Binder Design at a Helical Surface of Spo0A

The C-terminal domain of Spo0A, the DNA-binding part of a master regulator of bacterial sporulation, poses a mixed chemical problem. Its surface here combines a nonpolar patch, including aromatic rings, with side chains of both charges. A binder has to cover the first and find suitable partners for the second. The structures and binding effects described here are all computed, not measured, and whether any of these designs really binds is unknown.

Target, Spo0A C-terminal domain: MSDLDDILYQLGVYPTQRGYHITAVAVAIGRQEPEKLQMLTKWLYPAVALRCSCSSAAVERNLRATANRAWDTNSKLVSQIAQRELTGPPTAGDFVWMLCRHLSAQKKGA

Starting minibinder, 69 residues: SREQAELEERVAAELVKAFEKADATGDYDAFKRTYDRLKAELGSKLGKRFQRNMEFVQIVAARKKAELQ

A model of the two together, with the target as the first chain:
Amino acid sequence: MSDLDDILYQLGVYPTQRGYHITAVAVAIGRQEPEKLQMLTKWLYPAVALRCSCSSAAVERNLRATANRAWDTNSKLVSQIAQRELTGPPTAGDFVWMLCRHLSAQKKGA
Amino acid sequence: SREQAELEERVAAELVKAFEKADATGDYDAFKRTYDRLKAELGSKLGKRFQRNMEFVQIVAARKKAELQ
Repeated sequence: MSDLDDILYQLGVYPTQRGYHITAVAVAIGRQEPEKLQMLTKWLYPAVALRCSCSSAAVERNLRATANRAWDTNSKLVSQIAQRELTGPPTAGDFVWMLCRHLSAQKKGA
Repeated sequence: SREQAELEERVAAELVKAFEKADATGDYDAFKRTYDRLKAELGSKLGKRFQRNMEFVQIVAARKKAELQ
């Protein structure tokens, strides 16, 4: 239903996956508190971990796995969101960042 | 490098403080002034990914300013 949900669906990332929830929380935090993207390990991953009741290491691992799955499913769309031609999956941090940037650039209805 | 990482941590802390204040007060122009100063004074010493993310913070600040109007 949300723009993020639609993008994740096209990337093969579904609500039944652990990576889905972790990605959604990470993107939500990055969109509202983008300064946390400046220090992934120190700020972003711990904030996501708290919300998702897991470790910061698990957050990074799940985001990396989700980025890999997204790339394997639809590398063309991943490159379009990144706004450059990628030769492989983005890092966990780049994946979150590019989703945040993409969603922030979209026109938003009131 | 360790020197770059330490600088990035200090710049990130300053950005967080300025962004939180802008959110609390609605004064995103104050945030932009902090951003512009940090970019001008320290930008060449910061890693490319850090600079990209820093620019995104200002993009979000600008959008938040527009949403207040």

On the target, Pro34, Leu37, Trp97 and Cys100 supply nonpolar helical surface, and loop residues Met39 and Trp43 extend it. Glu35 and Asp94 are acidic; Lys36, Lys42 and Arg101 are basic. The binder meets this surface with its helices 1 and 3. The starting design is the first incumbent.

1. This variant has aspartate in place of Glu9, serine in place of Arg52 and phenylalanine in place of Asn53. On helix 1, Glu9 forms a salt bridge with the target's Lys42. On helix 3, Arg52 pairs with target Asp94 and lies against Trp97, while the Asn53 side chain hydrogen-bonds to the backbone of Leu37 and to Trp97. Predicted affinity decreases sharply, and the incumbent stays. The model gives the variant no dependable placement, so new contacts cannot be read. Losing the positive charge opposite Asp94 probably contributes, but the three changes are not separated.

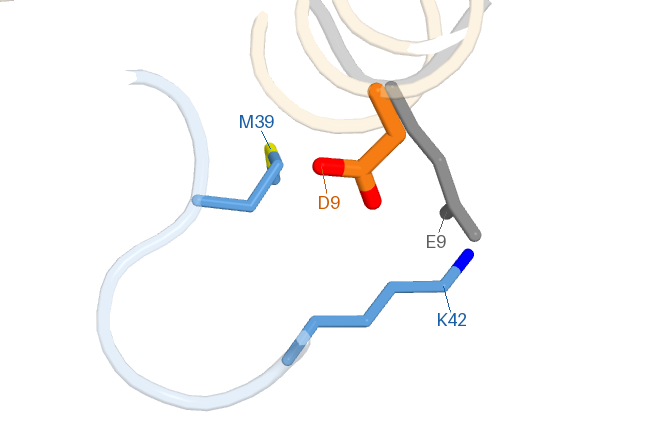
Aspartate in place of Glu9, laid onto the earlier pose, near target Met39 and Lys42; old side chain gray, new one orange, target residues blue. Dashes in these pictures mark polar contacts in a single prediction; the text counts only contacts that most of the models share.

2. Here phenylalanine stands in place of Ala12 and of Arg52, isoleucine in place of Val57, and glutamine in place of Arg63. Ala12, on helix 1, rests against the target's Met39 and Trp43. On helix 3, Arg52 holds Asp94 and Trp97, Val57 touches Pro34 and Glu35, and the Arg63 side chain hydrogen-bonds to the backbone of Ser104. The calculation strongly disfavors the variant, which is dropped. Its position at the interface is again unsettled. Phenylalanine is far larger than alanine and may crowd the site at position 12, though any of the four changes could be responsible.

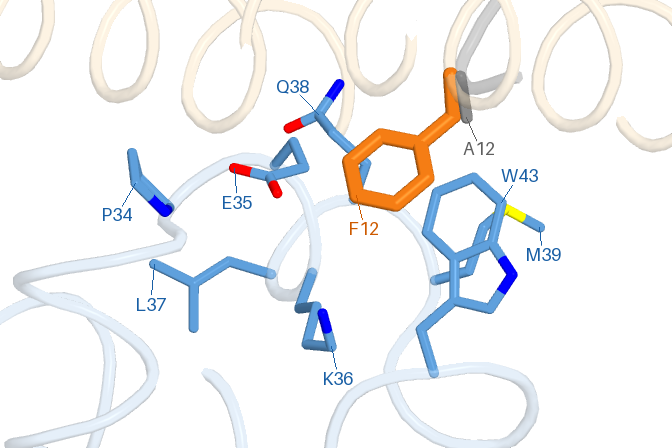
Phenylalanine in place of Ala12, laid onto the earlier pose, near target residues including Met39 and Trp43.

3. The changes are leucine in place of Ala13, tyrosine in place of Val16 and leucine in place of Val60. Ala13 makes only slight contact with target Trp43; Val16, also on helix 1, lies against Glu35 and Trp43; Val60, on helix 3, covers Pro34. The variant underperforms the incumbent in silico and is not kept. No reliable contacts can be assigned to it. Extra bulk against Pro34 at position 60 is one possible cause, untested by itself here.

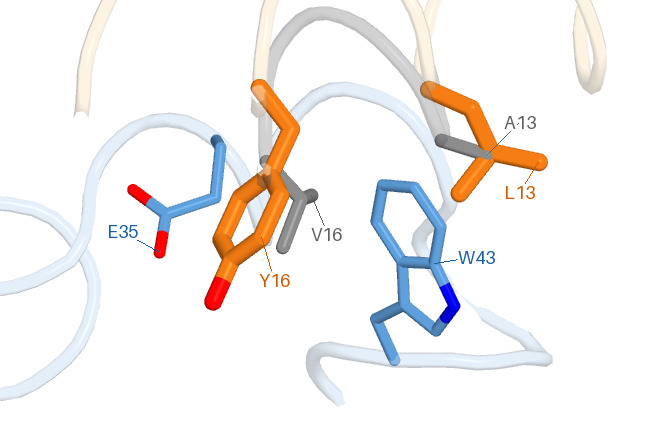
Tyrosine in place of Val16 and leucine in place of Ala13, near target Glu35 and Trp43.

4. A single change puts aspartate in place of Phe56. This helix 3 phenylalanine has the broadest contact in the design, reaching the target's Pro34, Leu37, Trp97, Cys100, Arg101 and Ser104. The predicted effect is negative, and the phenylalanine stays. The variant's pose is too uncertain to show what aspartate touches. The likely reason is that a small, charged side chain cannot replace an aromatic ring on a largely nonpolar surface.

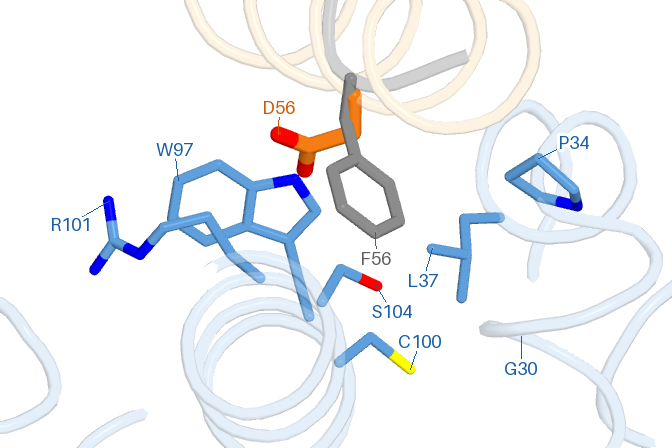
Aspartate in place of Phe56, laid onto the earlier pose, near target residues including Pro34, Leu37, Trp97 and Cys100.

5. Four helix 3 changes come together: lysine in place of Phe50, aspartate in place of Asn53, tryptophan in place of Phe56 and glutamate in place of Lys64. Phe50 lies against target Gln38 and hydrogen-bonds to it through its own backbone. Asn53 bonds to Leu37 and Trp97, Phe56 fills the central patch, and Lys64 only grazes Gln32. Predicted affinity decreases, leaving the incumbent in place. With no trustworthy pose and four changes at once, the loss cannot be assigned to any one of them.

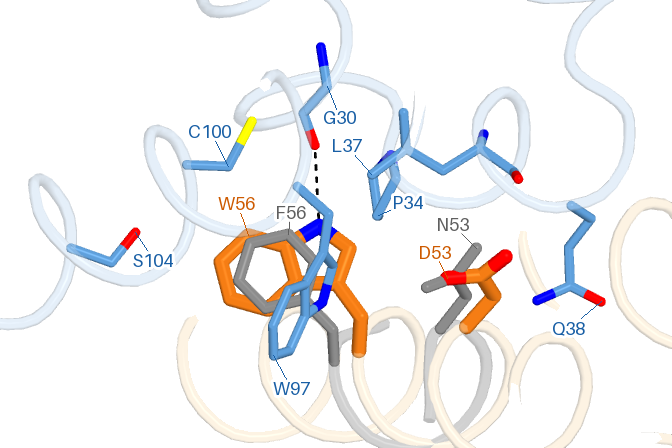
Tryptophan in place of Phe56 and aspartate in place of Asn53, near target residues including Leu37, Trp97 and Cys100.

6. Glutamine in place of Arg49 is the only change. In the incumbent, this helix 3 arginine forms a salt bridge with the target's Asp94. The variant is disfavored by the calculation, and Arg49 is retained. The new contacts are not resolved. Glutamine is polar but uncharged, so the probable cost is the lost charge pairing with Asp94.

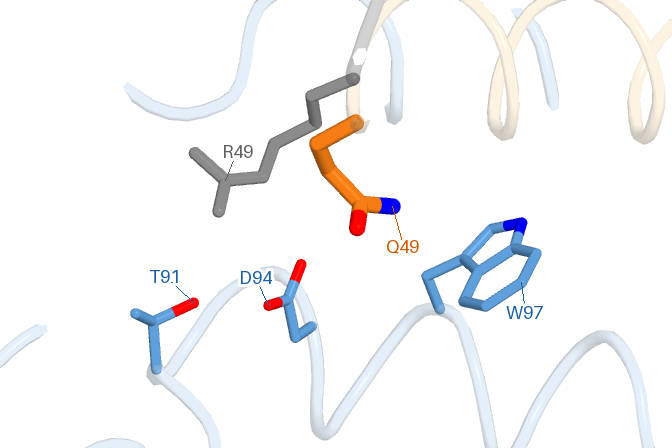
Glutamine in place of Arg49, near target Thr91, Asp94 and Trp97.

7. This variant carries glutamate in place of Asp23 and isoleucine in place of Val60. Asp23, on helix 1, has no steady contact with the target; Val60 lies against Pro34. The pair underperforms in silico, so neither change is carried forward. The modelled interface is not well enough defined to list new contacts. Isoleucine is slightly larger than valine, and a tight fit at Pro34 would explain the result, but the changes were made together.

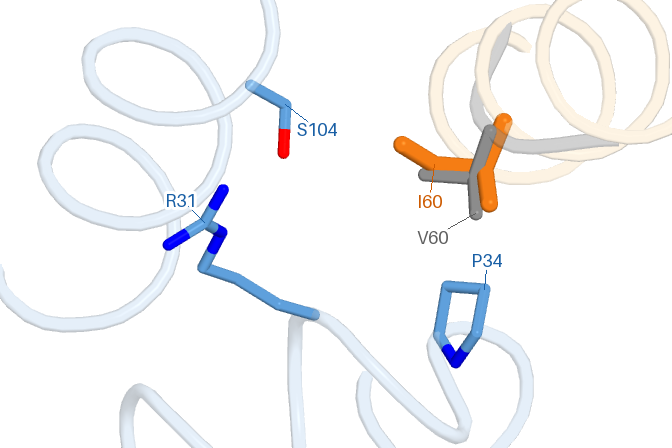
Isoleucine in place of Val60, near target Arg31, Pro34 and Ser104.

8. Phenylalanine replaces Leu15, and threonine appears in place of Val60. Leu15, on helix 1, has only marginal contact with the target's Gln38, while Val60 covers Pro34. The predicted effect is positive, and the variant becomes the incumbent with both changes. Phe15 still makes marginal contact with Gln38, and Thr60 still covers Pro34; Val57 loses its contact with Glu35. These contacts do not explain the gain.

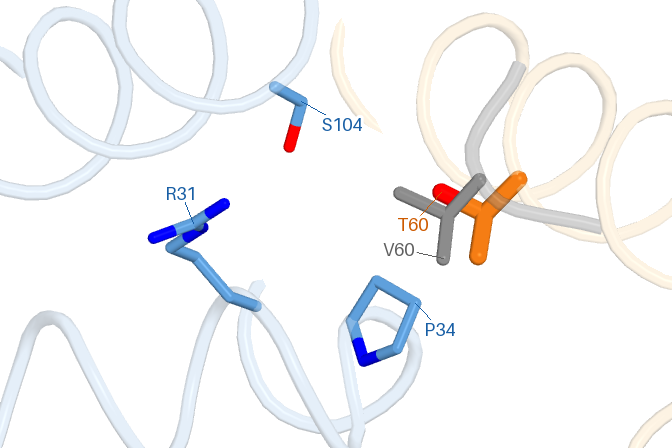
Threonine in place of Val60, near target Arg31, Pro34 and Ser104.

9. Tryptophan in place of Asn53 is paired with tyrosine in place of Met54. Both sit on helix 3: the Asn53 side chain bonds to the Leu37 backbone and Trp97, and Met54 offers a backbone hydrogen bond to target Gln38. Predicted affinity falls sharply, and both original residues stay. The variant has no well-defined seat on the target. Tryptophan lacks asparagine's amide, so the lost hydrogen bonds may matter, although the tyrosine could share the blame.

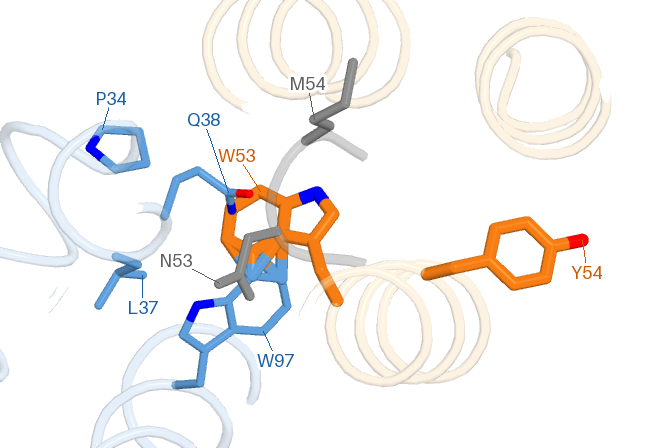
Tryptophan in place of Asn53 and tyrosine in place of Met54, near target Pro34, Leu37, Gln38 and Trp97.

10. One change, serine in place of Ala12, tests the small helix 1 residue that rests against the target's Met39 and Trp43. The variant is disfavored by the calculation, and the alanine remains. Ser12 keeps only light contact with Gln38, Met39 and Trp43. Its hydroxyl probably suits this nonpolar spot less well than alanine's methyl group.

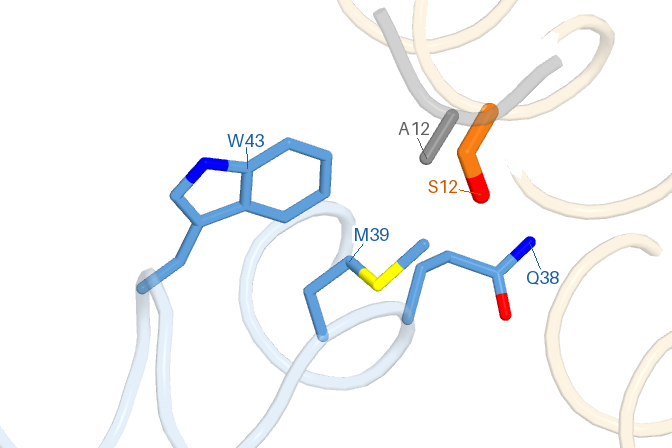
Serine in place of Ala12, near target Gln38, Met39 and Trp43.

11. The changes are isoleucine in place of Val16, methionine in place of Arg49, tyrosine in place of Phe56 and isoleucine in place of Arg63. Val16 touches Glu35 and Trp43, Arg49 pairs with Asp94, and Phe56 covers the central patch; Arg63 has no steady target contact in this incumbent. Predicted affinity drops steeply, and none of the four is adopted. The new contacts remain undefined. Methionine cannot pair with Asp94, which is a likely contributor, but the tyrosine cannot be judged in this company.

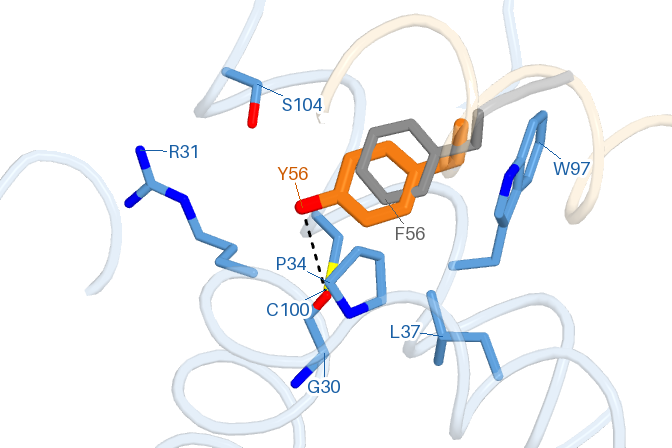
Tyrosine in place of Phe56, near target residues including Pro34, Trp97, Cys100 and Ser104.

12. Four helix 3 changes are combined: glutamate in place of Arg49, tyrosine in place of Arg52, leucine in place of Phe56 and lysine in place of Thr60. The two arginines form salt bridges with target Asp94, Phe56 covers the nonpolar patch, and Thr60 lies against Pro34. The variant falls far short of the incumbent in silico and is set aside. Its placement is unresolved. Glutamate near Asp94 would replace attraction with repulsion, a plausible part of the loss.

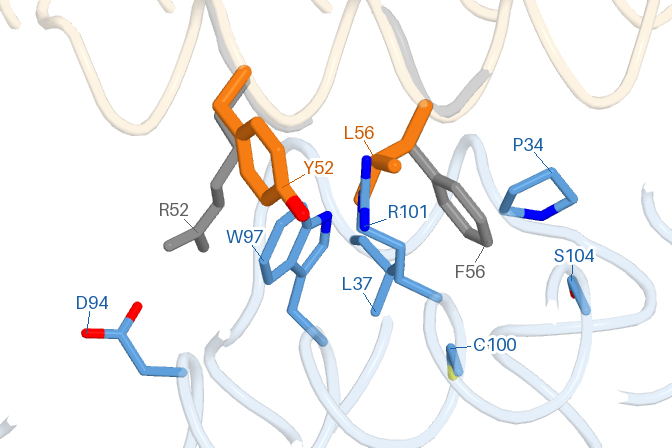
Leucine in place of Phe56 and tyrosine in place of Arg52, laid onto the earlier pose, near target residues including Asp94 and Trp97.

13. Aspartate in place of Ala13 joins tyrosine in place of Phe19 and alanine in place of Val57. Ala13 only brushes target Trp43; Phe19, also on helix 1, lies against Pro34 and Glu35; Val57, on helix 3, touches Pro34. Predicted affinity increases greatly, and all three changes enter the incumbent. Asp13 forms a salt bridge with Lys42, Tyr19 and Ala57 keep their predecessors' contacts, and the Lys64 side chain gains a hydrogen bond to the Gln32 backbone. The new charge pairing is a likely contributor, but the gain belongs to the group.

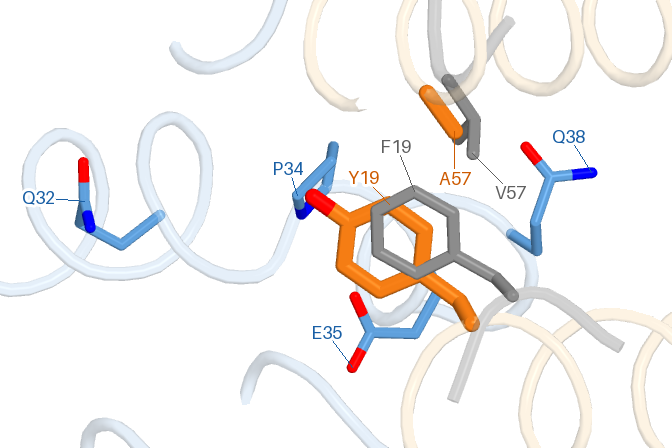
Tyrosine in place of Phe19 and alanine in place of Val57, near target Gln32, Pro34, Glu35 and Gln38.

14. This variant has glutamate in place of Ala12, lysine in place of Val16 and proline in place of Arg52. Ala12 now rests against Met39, Val16 against Glu35 and Trp43, and Arg52 still serves Asp94 and Trp97. The calculation disfavors the combination strongly, and it is abandoned. No firm contacts emerge. Proline generally disrupts a helix, which may account for much of the damage; the lysine's own effect stays hidden.

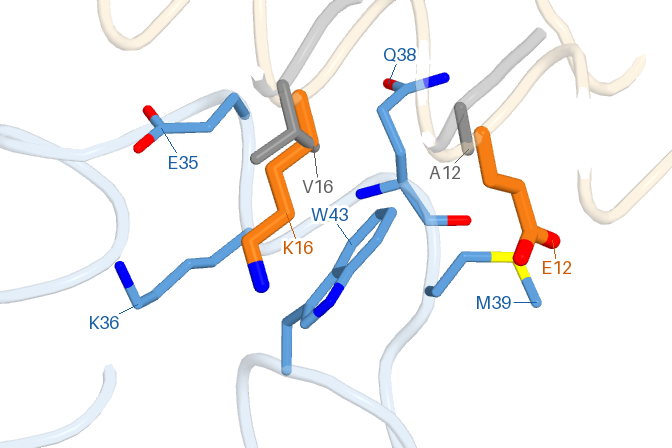
Glutamate in place of Ala12 and lysine in place of Val16, laid onto the earlier pose, near target residues including Glu35, Met39 and Trp43.

15. Arginine in place of Glu20, tyrosine in place of Phe56, lysine in place of Arg63 and alanine in place of Glu67 arrive together. Glu20, on helix 1, sits unfavorably near the target's Glu35. On helix 3, Phe56 covers the central patch, Arg63 slightly touches Ser104, and Glu67 has no steady contact. The variant outperforms the incumbent in silico and replaces it, with all four changes. Arg20 forms a salt bridge with Glu35, though it also lies near Lys36. Tyr56 keeps most of the ring's contacts and hydrogen-bonds to Ser104 and the Cys100 backbone; the Lys63 side chain bonds to the Ser104 backbone. Turning repulsion into attraction at Glu35 may help, but no change is isolated.

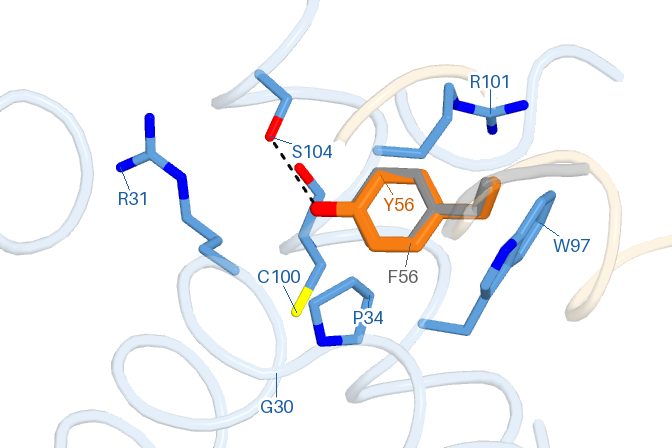
Tyrosine in place of Phe56, near target residues including Trp97, Cys100, Arg101 and Ser104.

16. Phenylalanine in place of Tyr56 reverses one of those changes alone. Tyr56 covers Pro34, Leu37, Trp97, Cys100 and Arg101, with hydrogen bonds to Ser104 and the Cys100 backbone. Predicted affinity is essentially unchanged, so the incumbent keeps its tyrosine. Phe56 retains the broad contact but loses those hydrogen bonds; Arg49 gains contact with Asp94, and Met54 loses its backbone bond to Gln38. The shared aromatic ring probably matters more than the hydroxyl.

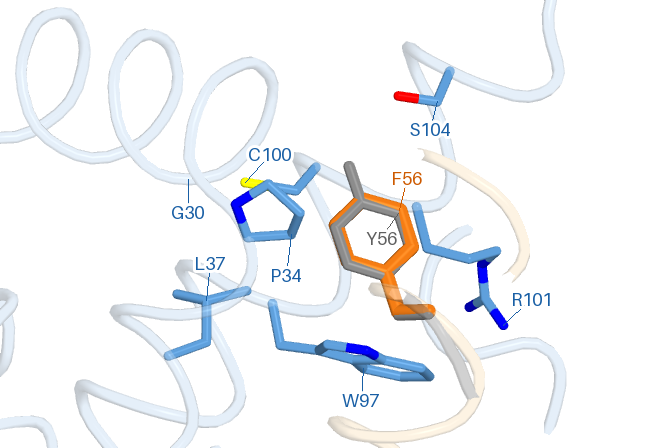
Phenylalanine in place of Tyr56, near target residues including Leu37, Trp97, Cys100 and Ser104.

17. Lysine in place of Val16 is tried by itself. The valine, on helix 1, lies against the target's Glu35. The predicted effect is positive, and the lysine joins the incumbent. Lys16 touches both Glu35 and Trp43, while Phe15 loses its contact with Gln38, as do the backbone hydrogen bonds from Phe50 and Met54. A positive charge beside Glu35 plausibly outweighs those losses.

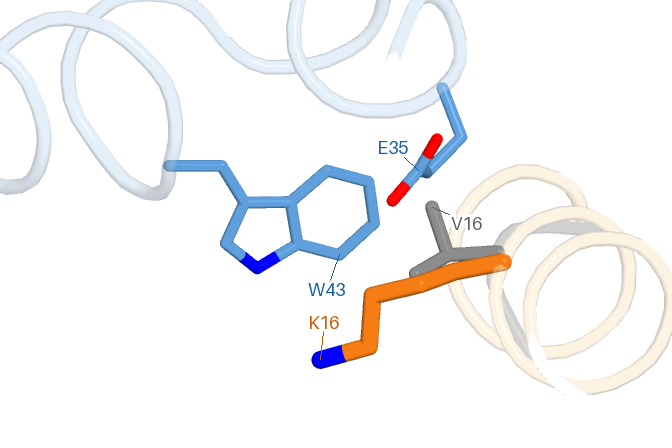
Lysine in place of Val16, near target Glu35 and Trp43.

18. The changes are glutamate in place of Asp13, asparagine in place of Lys16, leucine in place of Arg52 and serine in place of Asn53. Asp13 pairs with Lys42, Lys16 touches Glu35 and Trp43, Arg52 holds Asp94 and Trp97, and Asn53 contacts Leu37 and bonds to its backbone. Predicted affinity decreases sharply, and the incumbent stands. The variant's contacts cannot be established. Leucine cannot pair with Asp94, a probable contributor among four unseparated changes.

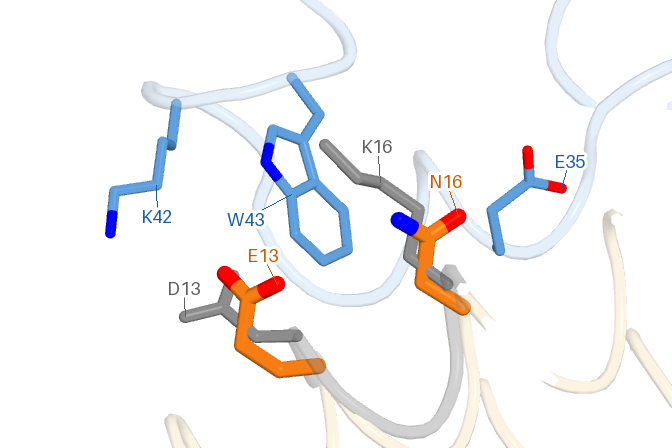
Asparagine in place of Lys16 and glutamate in place of Asp13, near target Glu35, Lys42 and Trp43.

The overall best is therefore the seventeenth variant, predicted to bind far better than the starting design.

Final design: SREQAELEERVADEFKKAYRKADATGDYDAFKRTYDRLKAELGSKLGKRFQRNMEYAQITAAKKKAALQ

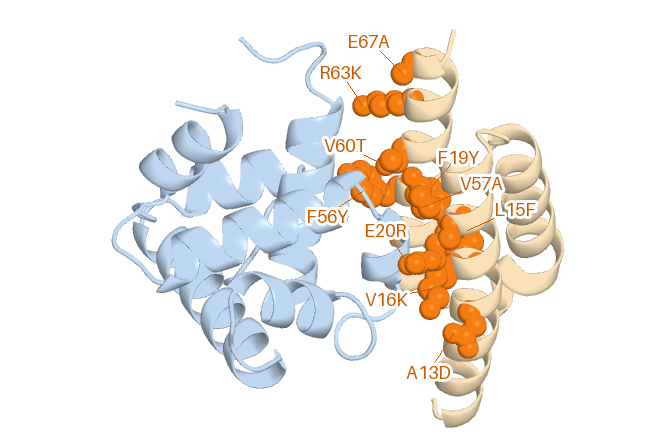
The whole final complex, target pale blue and binder pale orange, with side chains that differ from the start as orange spheres.

What this target wants, as far as the predictions show, is an aromatic center ringed by matched charges. Position 56 needs an aromatic ring over Pro34, Leu37, Trp97 and Cys100: tyrosine and phenylalanine are nearly equal, and aspartate alone is worse. Arginine is favored at 49, where glutamine alone is worse. It also looks important at 52, opposite Asp94, and asparagine at 53, near Leu37, but every replacement at those two positions came in a losing group.

On helix 1, position 12 favors small, nonpolar alanine; even serine costs predicted affinity. Lysine at 16 is favored beside Glu35 when tested alone. Glu9 and Asp13 both pair with Lys42, though neither was isolated. Arginine at 20 arrived in a winning group, but its salt bridge with Glu35 is absent from the final model, where it lies near Lys36.

Threonine at 60 and alanine at 57 suit the surface by Pro34 in the winning groups, while larger side chains there appeared only in losing ones. The predictions therefore favor avoiding acidic residues near Asp94, lost charge partners, added bulk near Pro34 and proline within the binding helix.